Substitutions in an antibody Fv against a bacterial response regulator

The target is a response regulator from a Bacillota bacterium, possibly just one domain of it: MIRVLIADDYLPFRQVLKDFLETANPRLQVVVQASNGRDALNLLEKNPVDVALIDIRMPIMDGMELCRLIRKGWGQHIGIITYTGLNSPRLTAQALQTGADLHFVKPFELFALQSAVIKLGDSSKVAAVSVG

The starting Fv, with heavy (H:) and light (L:) chains each numbered sequentially, is: VH: QVQLQQSDAELVKPGASVKISCKASGYTFEEYNMHWAKQKPEQGLEWIGYINLLSDSTKYNEKFKGKATLTADKSSSTAYMQLNSLTSEDSAVYFCKRFDRAHWGQGTTLTVSS VL: DIQMTQSPASLSVSVGETVTITCRASENIFSSIAWYQQKQGKSPQLLVYAASKLADGVPSRFSGSGSGTQYSLKINSLQSEDFGSYYCQHYLLTPLTFGGGTRLEIK

Predicted complex (target, then binder):
């Protein structure tokens, strides 16, 4: 079971991601959703998550700051996929530099996102075992 | 090779129930959700719902809630759809399918006749 | 629920012609659409997914296109084995509704 967080302030797109991921693959479960980075961080402290899907642009705490804080608190135990509607090589580079494992620019193909979530979910579990 | 083998055609009376099976082979059964669809000869395809084969959780098209019940037996790699309180409107071909790879069973024809 | 309006409902065409079938979604489906071919008495077969990606083994005369709410399946240089029924289906949000279908017949 790969436990997923979605942090995105646009509820219709969060519903699309949750419904698709859970409809497409029985290993995937969206266990928490948040509309900003602060709420996402609070939920991560209370709920185990294997992969985080993070929209860069969010109110209160944006996705870059959330990504940085996840790496500070959970290291590599949480896989991070960021995404944005703005096609900017600088944003892509910044997301990866801040700690995202992958970055997507909208519109992106939902099966490609699913594959990325599964790959990171499997890698996060393997990395945790290897640390021991 | 992936195969989804459905049970044989059924001829049943109104008011009865039927349980259609879908036996999977050639892959790890629990790694894909199992979806079901209905096709009447002149009316095209309707999505019924799916079962998550790891958790047994289900999701239904609202039109089929109360009509269809999706279950599975993991030990036999077999998914089931039970249809209740049958009427002539339930006469159709029913398919199981895997999501994303579009592997379909061969179909099970259900005829409800008095 | 997202509705899929498929047109035309039927076509009579000759081998060698080019055919376009369309589906309109009632709201943006972000290219989360599949196209199926169904021969009489058989189960549907996947042709195209993600609006434009050809499934394995599907001839290159088939192509999909579109975005937003408008999508098309194109068959170039129709072959005799291409006659049958065609369906679109979105997979964005449950329920995963199908278009009404297109019957493609020999003229």
């Amino acid at each position: 079971m790969i436990r997923v967080l979605i942090a995105d302030d646009y509820l219709p797109f969060r519903q699309v991601l949750k419904d698709f991921l859970e409809t497409a693959n029985p290993r995937l479960q969206v266990v928490v959703q948040a509309s900003n980075g602060r709420d996402a961080l609070n939920l991560l402290e209370k709920n185990p998550v294997d992969v985080a899907l993070i929209d860069i642009r969010m109110p209160i705490m944006d996705g870059m700051e959330l990504c940085r804080l996840i790496r500070k608190g959970w290291g590599q135990h949480i896989g991070i996929i960021t995404y944005t509607g703005l096609n900017s090589p600088r944003l892509t580079a910044q997301a990866l530099q801040t700690g995202a494992d992958l970055h997507f620019v909208k519109p992106f193909e939902l099966f490609a996102l699913q594959s990325a979530v599964i790959k990171l979910g499997d890698s996060s579990k393997v990395a945790a075992v290897s640390v021991g | 090779q992936v195969q989804l083998q459905q049970s044989d055609a059924e001829l049943v009376k109104p008011g009865a129930s039927v349980k259609i099976s879908c036996k999977a082979s050639g892959y790890t059964f629990e790694e894909y959700n199992m979806h079901w669809a209905k096709q009447k000869p002149e009316q095209g395809l309707e999505w019924i719902g799916y079962i998550n084969l790891l958790s047994d959780s289900t999701k239904y098209n609202e039109k089929f809630k109360g009509k269809a019940t999706l279950t599975a037996d993991k030990s036999s790699s077999t998914a089931y759809m039970q249809l209740n309180s049958l009427t002539s409107e339930d006469s159709a071909v029913y398919f199981c399918k895997r999501f994303d790879r579009a592997h379909w069973g061969q179909g099970t024809t259900l005829t409800v006749s008095s | 629920d997202i509705q899929m309006t498929q047109s035309p409902a039927s076509l009579s065409v000759s081998v060698g012609e080019t055919v376009t079938i369309t589906c309109r979604a009632s709201e943006n489906i972000f290219s989360s659409i599949a196209w199926y071919q169904q021969k009489q008495g058989k189960s549907p077969q996947l042709l195209v997914y993600a609006a434009s990606k050809l499934a394995d083994g599907v001839p290159s005369r088939f192509s999909g296109s579109g975005s937003g709410t408008q999508y098309s399946l194109k068959i170039n240089s129709l072959q005799s084995e291409d006659f049958g029924s065609y369906y679109c289906q979105h997979y964005l949000l449950t329920p995963l509704t199908f278009g009404g279908g297109t019957r493609l017949e020999i003229k």

The structures and binding effects described here are all computed, and none has been measured.

The first candidate carries L:F30M in CDR-L1, where L:Phe30 has no stable contact with the target. The result is a large predicted gain, and this design becomes the reference. L:Met30 lies against the target's Phe13, while L:Lys53 gives up its packing against the target's Glu109. A flexible, unbranched methionine can probably reach a hydrophobic surface that the rigid ring could not.

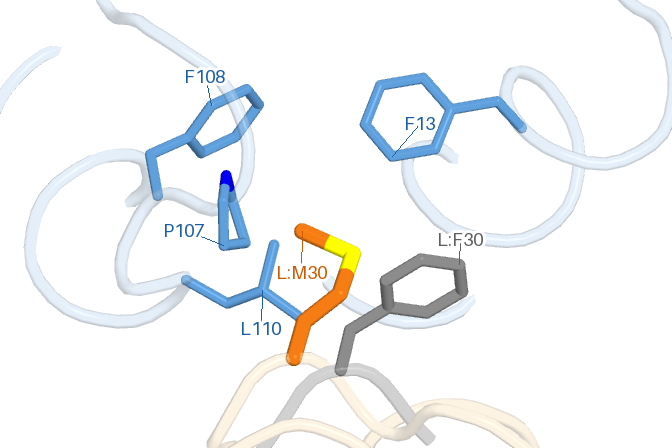
L:F30M is shown with the target's Phe13, Pro107, Phe108 and Leu110, with the old side chain in gray, the new one in orange and target residues in blue. These views use one predicted model apiece and draw its polar contacts as dashes; the description keeps to bonds found in a majority of the models.

Next comes L:A50R/L:Y91F/L:L93Y. In CDR-L2, L:Ala50 sits against the target's Glu109; in CDR-L3, L:Tyr91 meets its Phe20 and Phe111, and L:Leu93 its Gln15, Val16 and Asp19. The candidate ranks far worse. L:Arg50 lies on Phe111 instead of pairing with Glu109, L:Phe91 only grazes Phe20, and L:Tyr93 keeps Val16 and Asp19 but not Gln15. H:Phe99 also comes away from Phe20. Poorer coverage of that ring is a plausible cause, though this candidate cannot separate the three substitutions.

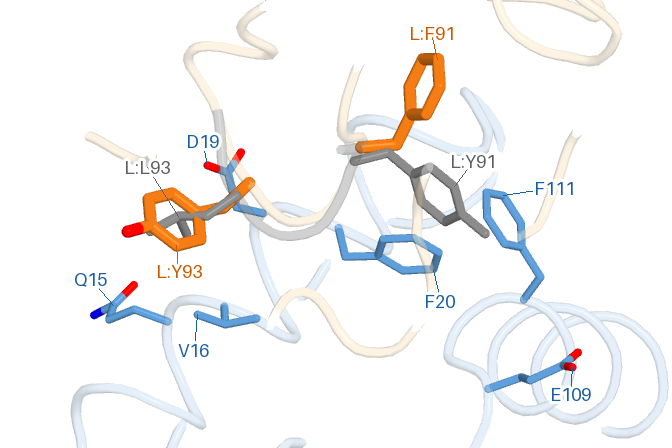
L:L93Y and L:Y91F are shown with target residues including Val16, Asp19, Phe20 and Phe111.

L:Y91W on its own enlarges the ring that touches the target's Phe20 and Phe111. It is predicted to diminish binding sharply. L:Trp91 keeps only Phe111, H:Phe99 loses both phenylalanines, and L:Ala50 leaves Glu109; a new contact between L:Met30 and the target's Leu110 does not compensate. The indole seems to fit poorly in an aromatic cluster shared by both antibody chains, disturbing its neighbours as well.

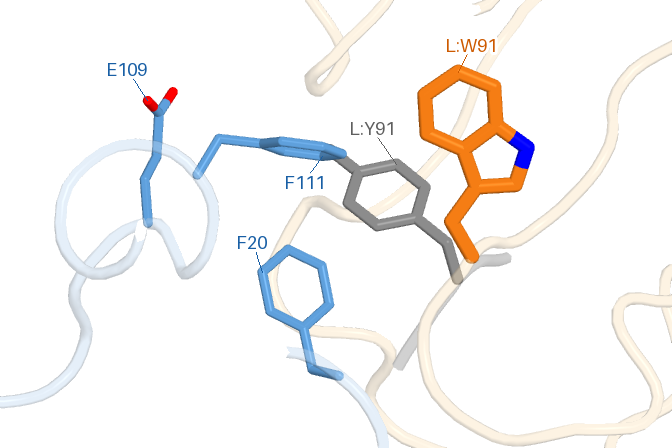
L:Y91W is shown with the target's Phe20, Glu109 and Phe111.

L:Y91V/L:L92I/L:L93D changes three consecutive CDR-L3 residues: the tyrosine on the target's Phe20 and Phe111, the leucine on Val16, and the leucine across Gln15, Val16 and Asp19. By the score it is inferior to the reference. L:Val91 reaches only Phe111, and L:Asp93 puts a carboxylate close to that of Asp19. Again H:Phe99 loses both phenylalanines and L:Ala50 loses Glu109. Meanwhile L:Ile92 keeps Val16 and adds the target's Leu110, and L:Met30 picks up Phe108 and Leu110. Charge repulsion and the missing ring probably outweigh these additions.

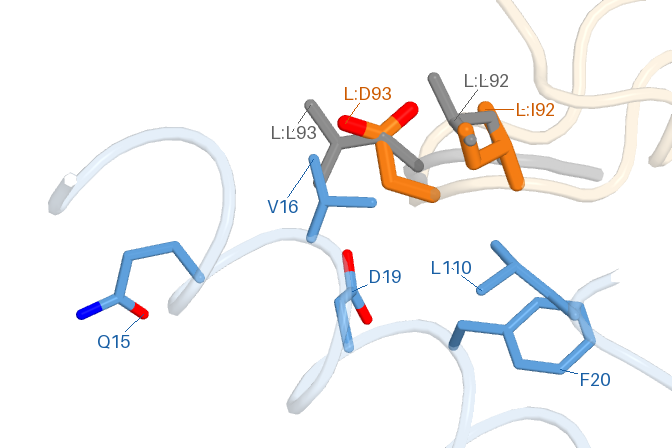
L:L92I and L:L93D are shown with the target's Gln15, Val16, Asp19, Phe20 and Leu110.

H:Y32V/H:L54G/L:L92Q involves both chains. H:Tyr32 in CDR-H1 brushes the target's Pro26, H:Leu54 in CDR-H2 covers the loop residues Pro26 and Arg27, and L:Leu92 rests on Val16. This candidate ranks far worse. The modelled complex is too uncertain for new contacts to be assigned. Glycine removes a hydrophobic side chain and glutamine makes another polar, so two separate patches may be weakened at once, but no single substitution can be blamed.

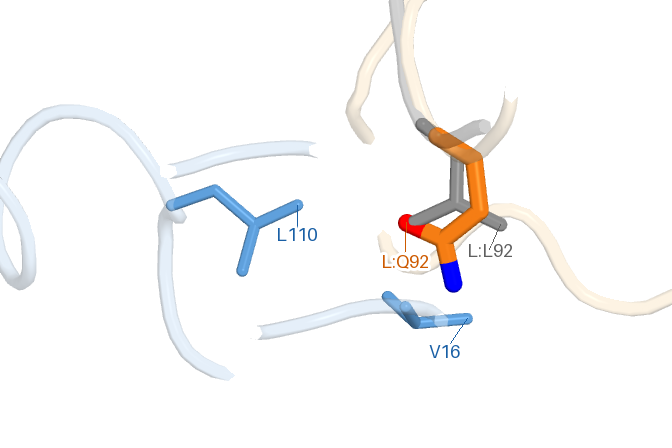
L:L92Q is shown with the target's Val16 and Leu110.

L:L96F replaces a CDR-L3 leucine that is only in marginal contact with the target's Thr23. A large predicted loss follows. L:Phe96 does make fuller contact with Thr23, and the framework residue L:Tyr49 gains Phe111, while H:Phe99 loses Phe20. These changes do not readily explain so large a drop, though the bigger ring may crowd the junction of the two variable domains.

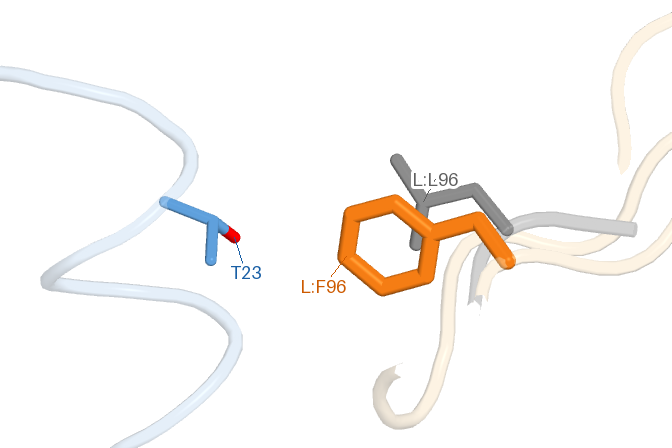
L:L96F is shown with the target's Thr23.

In L:M30L/L:L92R, the residues replaced are the methionine on the target's Phe13 and the leucine on its Val16. The pair is predicted to diminish binding greatly. No reliable placement of the Fv emerges, so any explanation rests on chemistry alone. Leucine is branched and has less reach than methionine, and arginine brings a charge to a nonpolar contact; either or both could be responsible.

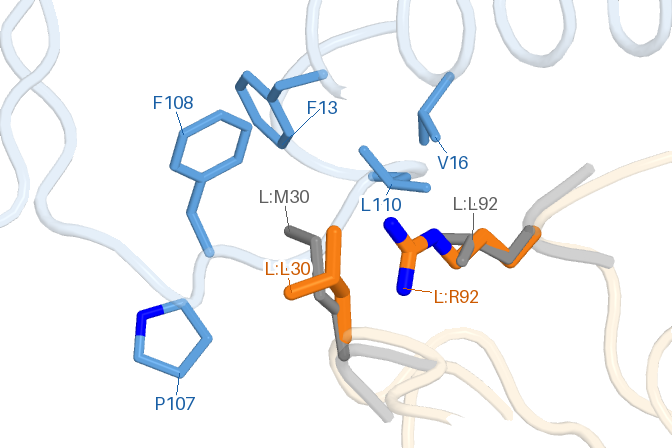
L:M30L and L:L92R are shown with target residues including Phe13, Val16 and Leu110.

H:F99Q tests the CDR-H3 ring that spans the target's Phe20, Thr23, Ala24 and Phe111. It ranks worse than the reference. H:Gln99 forms a hydrogen bond to the backbone of Ala24 but retains none of the ring's packing. L:Met30 gains Leu110, and L:Ala50 loses Glu109. One hydrogen bond, from an amide that must shed water to make it, appears to be a poor exchange for a broad hydrophobic contact.

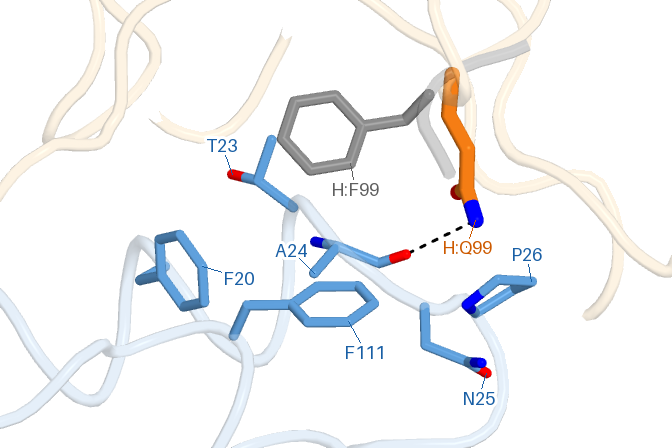
H:F99Q is shown with target residues including Phe20, Thr23, Ala24 and Phe111.

H:E31F puts an aromatic ring in CDR-H1, in place of a glutamate that only skims the target's Pro26. The candidate is much inferior by the score. H:Phe31 touches Pro26 just as lightly, so the contacts do not account for the outcome. Leaving a hydrophobic ring exposed where a charge used to be is one possible cost.

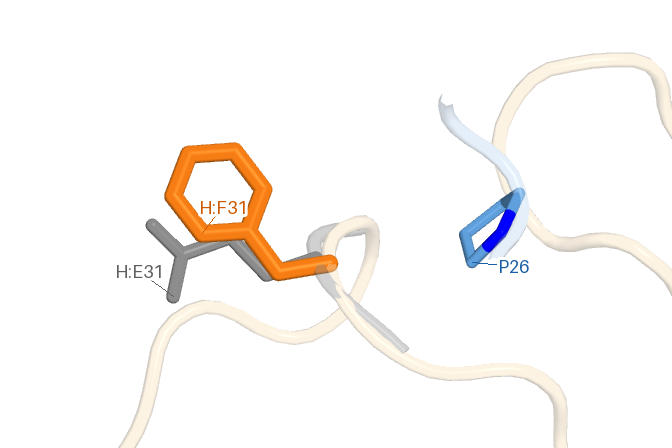
H:E31F is shown with the target's Pro26.

H:L54V/L:M30V shortens two side chains, the leucine over the target's Pro26 and Arg27 and the methionine against its Phe13. Together they give a large predicted loss. H:Val54 holds Pro26 but no longer reaches Arg27, and L:Val30 leaves Phe13, keeping only a faint contact with the target's Pro107. Valine looks too short at both sites, although their shares of the loss are unknown.

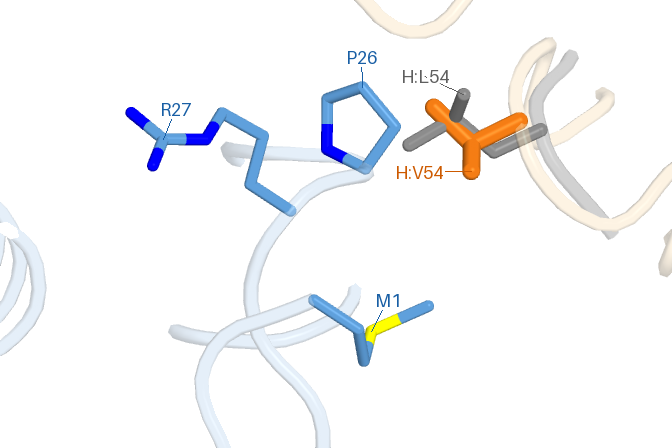
H:L54V is shown with the target's Met1, Pro26 and Arg27.

L:L92I/L:L93I swaps two leucines for their isomer, the first on the target's Val16 and the second on Gln15, Val16 and Asp19. This is predicted to boost binding, and the candidate becomes the reference, with L:Met30 retained. Both isoleucines contact Val16, and L:Ile93 keeps Asp19 while dropping Gln15. With no new partners, the contacts do not explain the gain. Beta-branched side chains may steady the loop or fit the helix more closely while keeping the patch nonpolar.

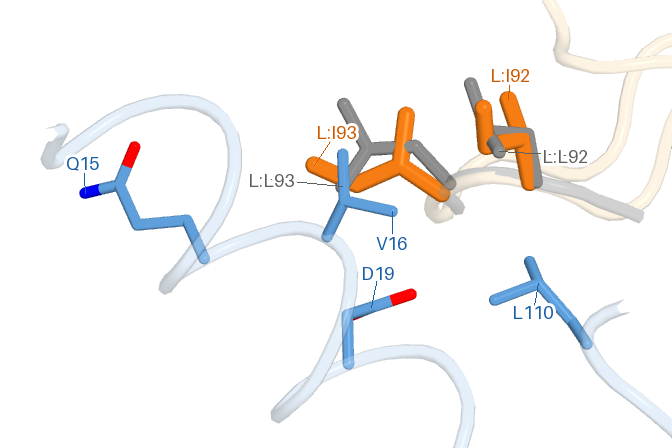
L:L92I and L:L93I are shown with the target's Gln15, Val16, Asp19 and Leu110.

L:T94N alters a CDR-L3 threonine that lies against the target's Asp19 and hydrogen-bonds to it through both backbone and side chain. The candidate ranks worse. L:Asn94 bonds to the target's Thr23 instead, and the salt bridge from H:Lys59 to Asp19 disappears too. Threonine probably holds the aspartate in position for a small polar network, which the one new bond cannot replace.

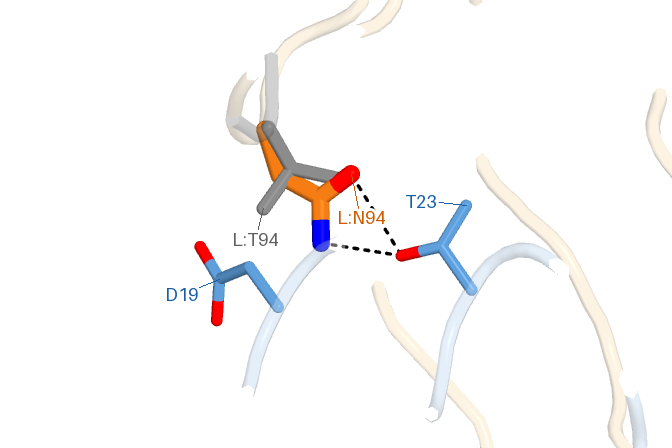
L:T94N is shown with the target's Asp19 and Thr23.

H:E30T/H:D100S/H:R101Q neutralizes three charged residues. H:Glu30 in CDR-H1 is at the fringe of the target's Pro26, and H:Asp100 and H:Arg101 in CDR-H3 have no persistent target contact. The design is superior by the score and takes over as the reference. H:Ser100 now sits against the target's Phe111, while H:Thr30 remains peripheral and H:Gln101 still has no steady partner. A small neutral residue should be easier than a carboxylate to bury beside an aromatic ring, but the gain can only be credited to the three together.

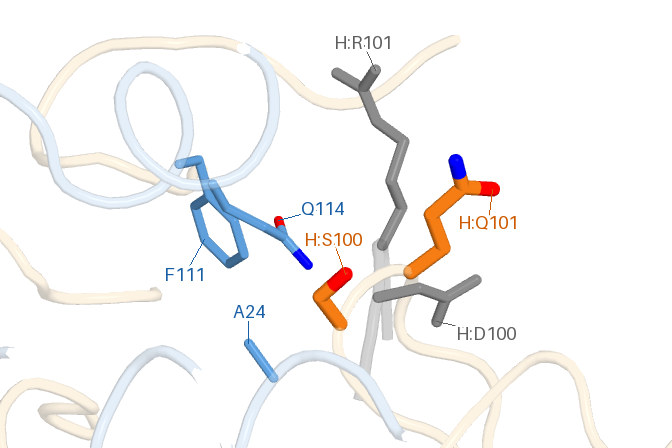
H:D100S and H:R101Q are shown with the target's Ala24, Phe111 and Gln114.

L:Y91F, this time alone, removes just the hydroxyl from the tyrosine that contacts the target's Phe20 and Phe111. The predicted loss is large. L:Phe91 leaves Phe111 and scarcely meets Phe20. H:Ser100 loses Phe111, H:His35 loses its hydrogen bond to the target's Thr23 backbone, and L:Ala50 moves from Glu109 to Phe111, while L:Met30 gains Phe108 and Leu110. The hydroxyl has no evident hydrogen-bond partner on the target, so it may act by positioning the ring and its neighbours. This substitution could also explain much of the loss with L:A50R/L:Y91F/L:L93Y.

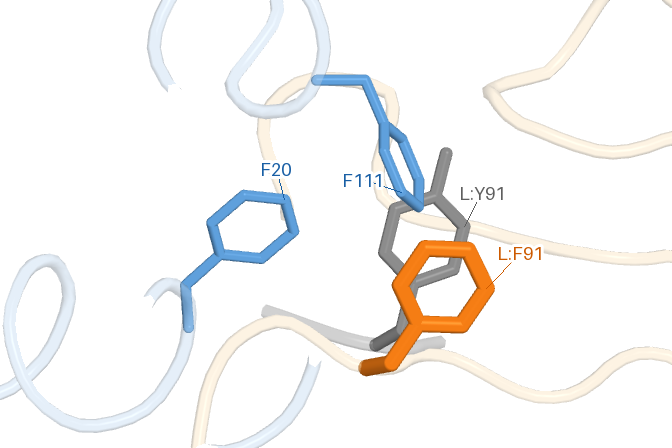
L:Y91F is shown with the target's Phe20 and Phe111.

H:L54I changes the branching of the leucine that covers the target's Pro26 and Arg27. Predicted binding is essentially unchanged, and the reference keeps its leucine. H:Ile54 contacts both residues, which suggests that sufficient hydrophobic bulk matters more here than exact shape.

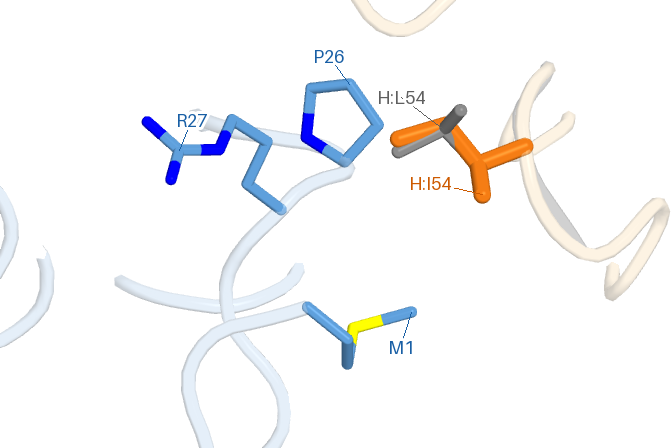
H:L54I is shown with the target's Met1, Pro26 and Arg27.

The best design overall carries H:E30T/H:D100S/H:R101Q and L:F30M/L:L92I/L:L93I. It ranks far better than the starting Fv, and its interface is predicted with confidence.

Its sequences are: VH: QVQLQQSDAELVKPGASVKISCKASGYTFTEYNMHWAKQKPEQGLEWIGYINLLSDSTKYNEKFKGKATLTADKSSSTAYMQLNSLTSEDSAVYFCKRFSQAHWGQGTTLTVSS VL: DIQMTQSPASLSVSVGETVTITCRASENIMSSIAWYQQKQGKSPQLLVYAASKLADGVPSRFSGSGSGTQYSLKINSLQSEDFGSYYCQHYIITPLTFGGGTRLEIK

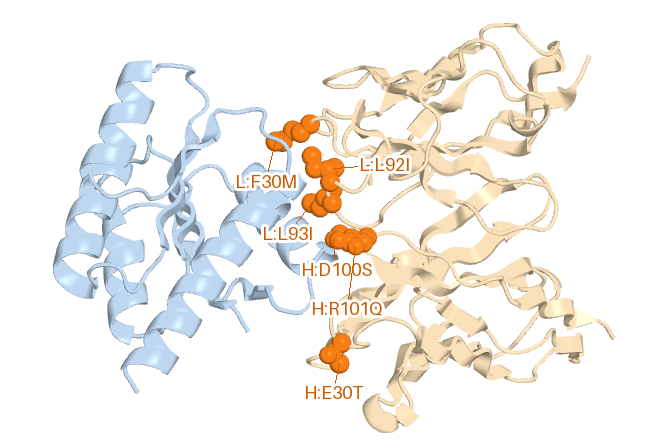
The whole final complex is shown with the target in pale blue, the binder in pale orange and the side chains that differ from the start as orange spheres.

For this target, the predictions favor aromatic coverage of Phe20 and Phe111. L:Tyr91 contacts both, and every candidate replacing it ranks worse. H:Phe99 supports it, touching the target's Thr23, Ala24 and Phe111 in the final model, with a small neutral H:Ser100 alongside. The target's Phe13 and Pro107 are best served by the long, flexible L:Met30, its Val16 by isoleucines at L:92 and L:93, and its Pro26 and Arg27 by leucine or isoleucine at H:54.

Among polar contacts, the predictions favor keeping L:Thr94 and H:Lys59 on the target's Asp19. The final model also retains a salt bridge from L:Lys53 to Glu109, and hydrogen bonds from H:Asn33, H:His35 and H:Asn52 to the target backbone at Glu22, Thr23 and Pro26, though none of these binder residues is varied. Avoid phenylalanine at H:31 or L:96, and avoid trading the H:99 ring for a hydrogen bond. On the weaker evidence of combined substitutions, also avoid an acid beside Asp19, polar or charged residues facing Val16, and shorter side chains at L:30 or H:54.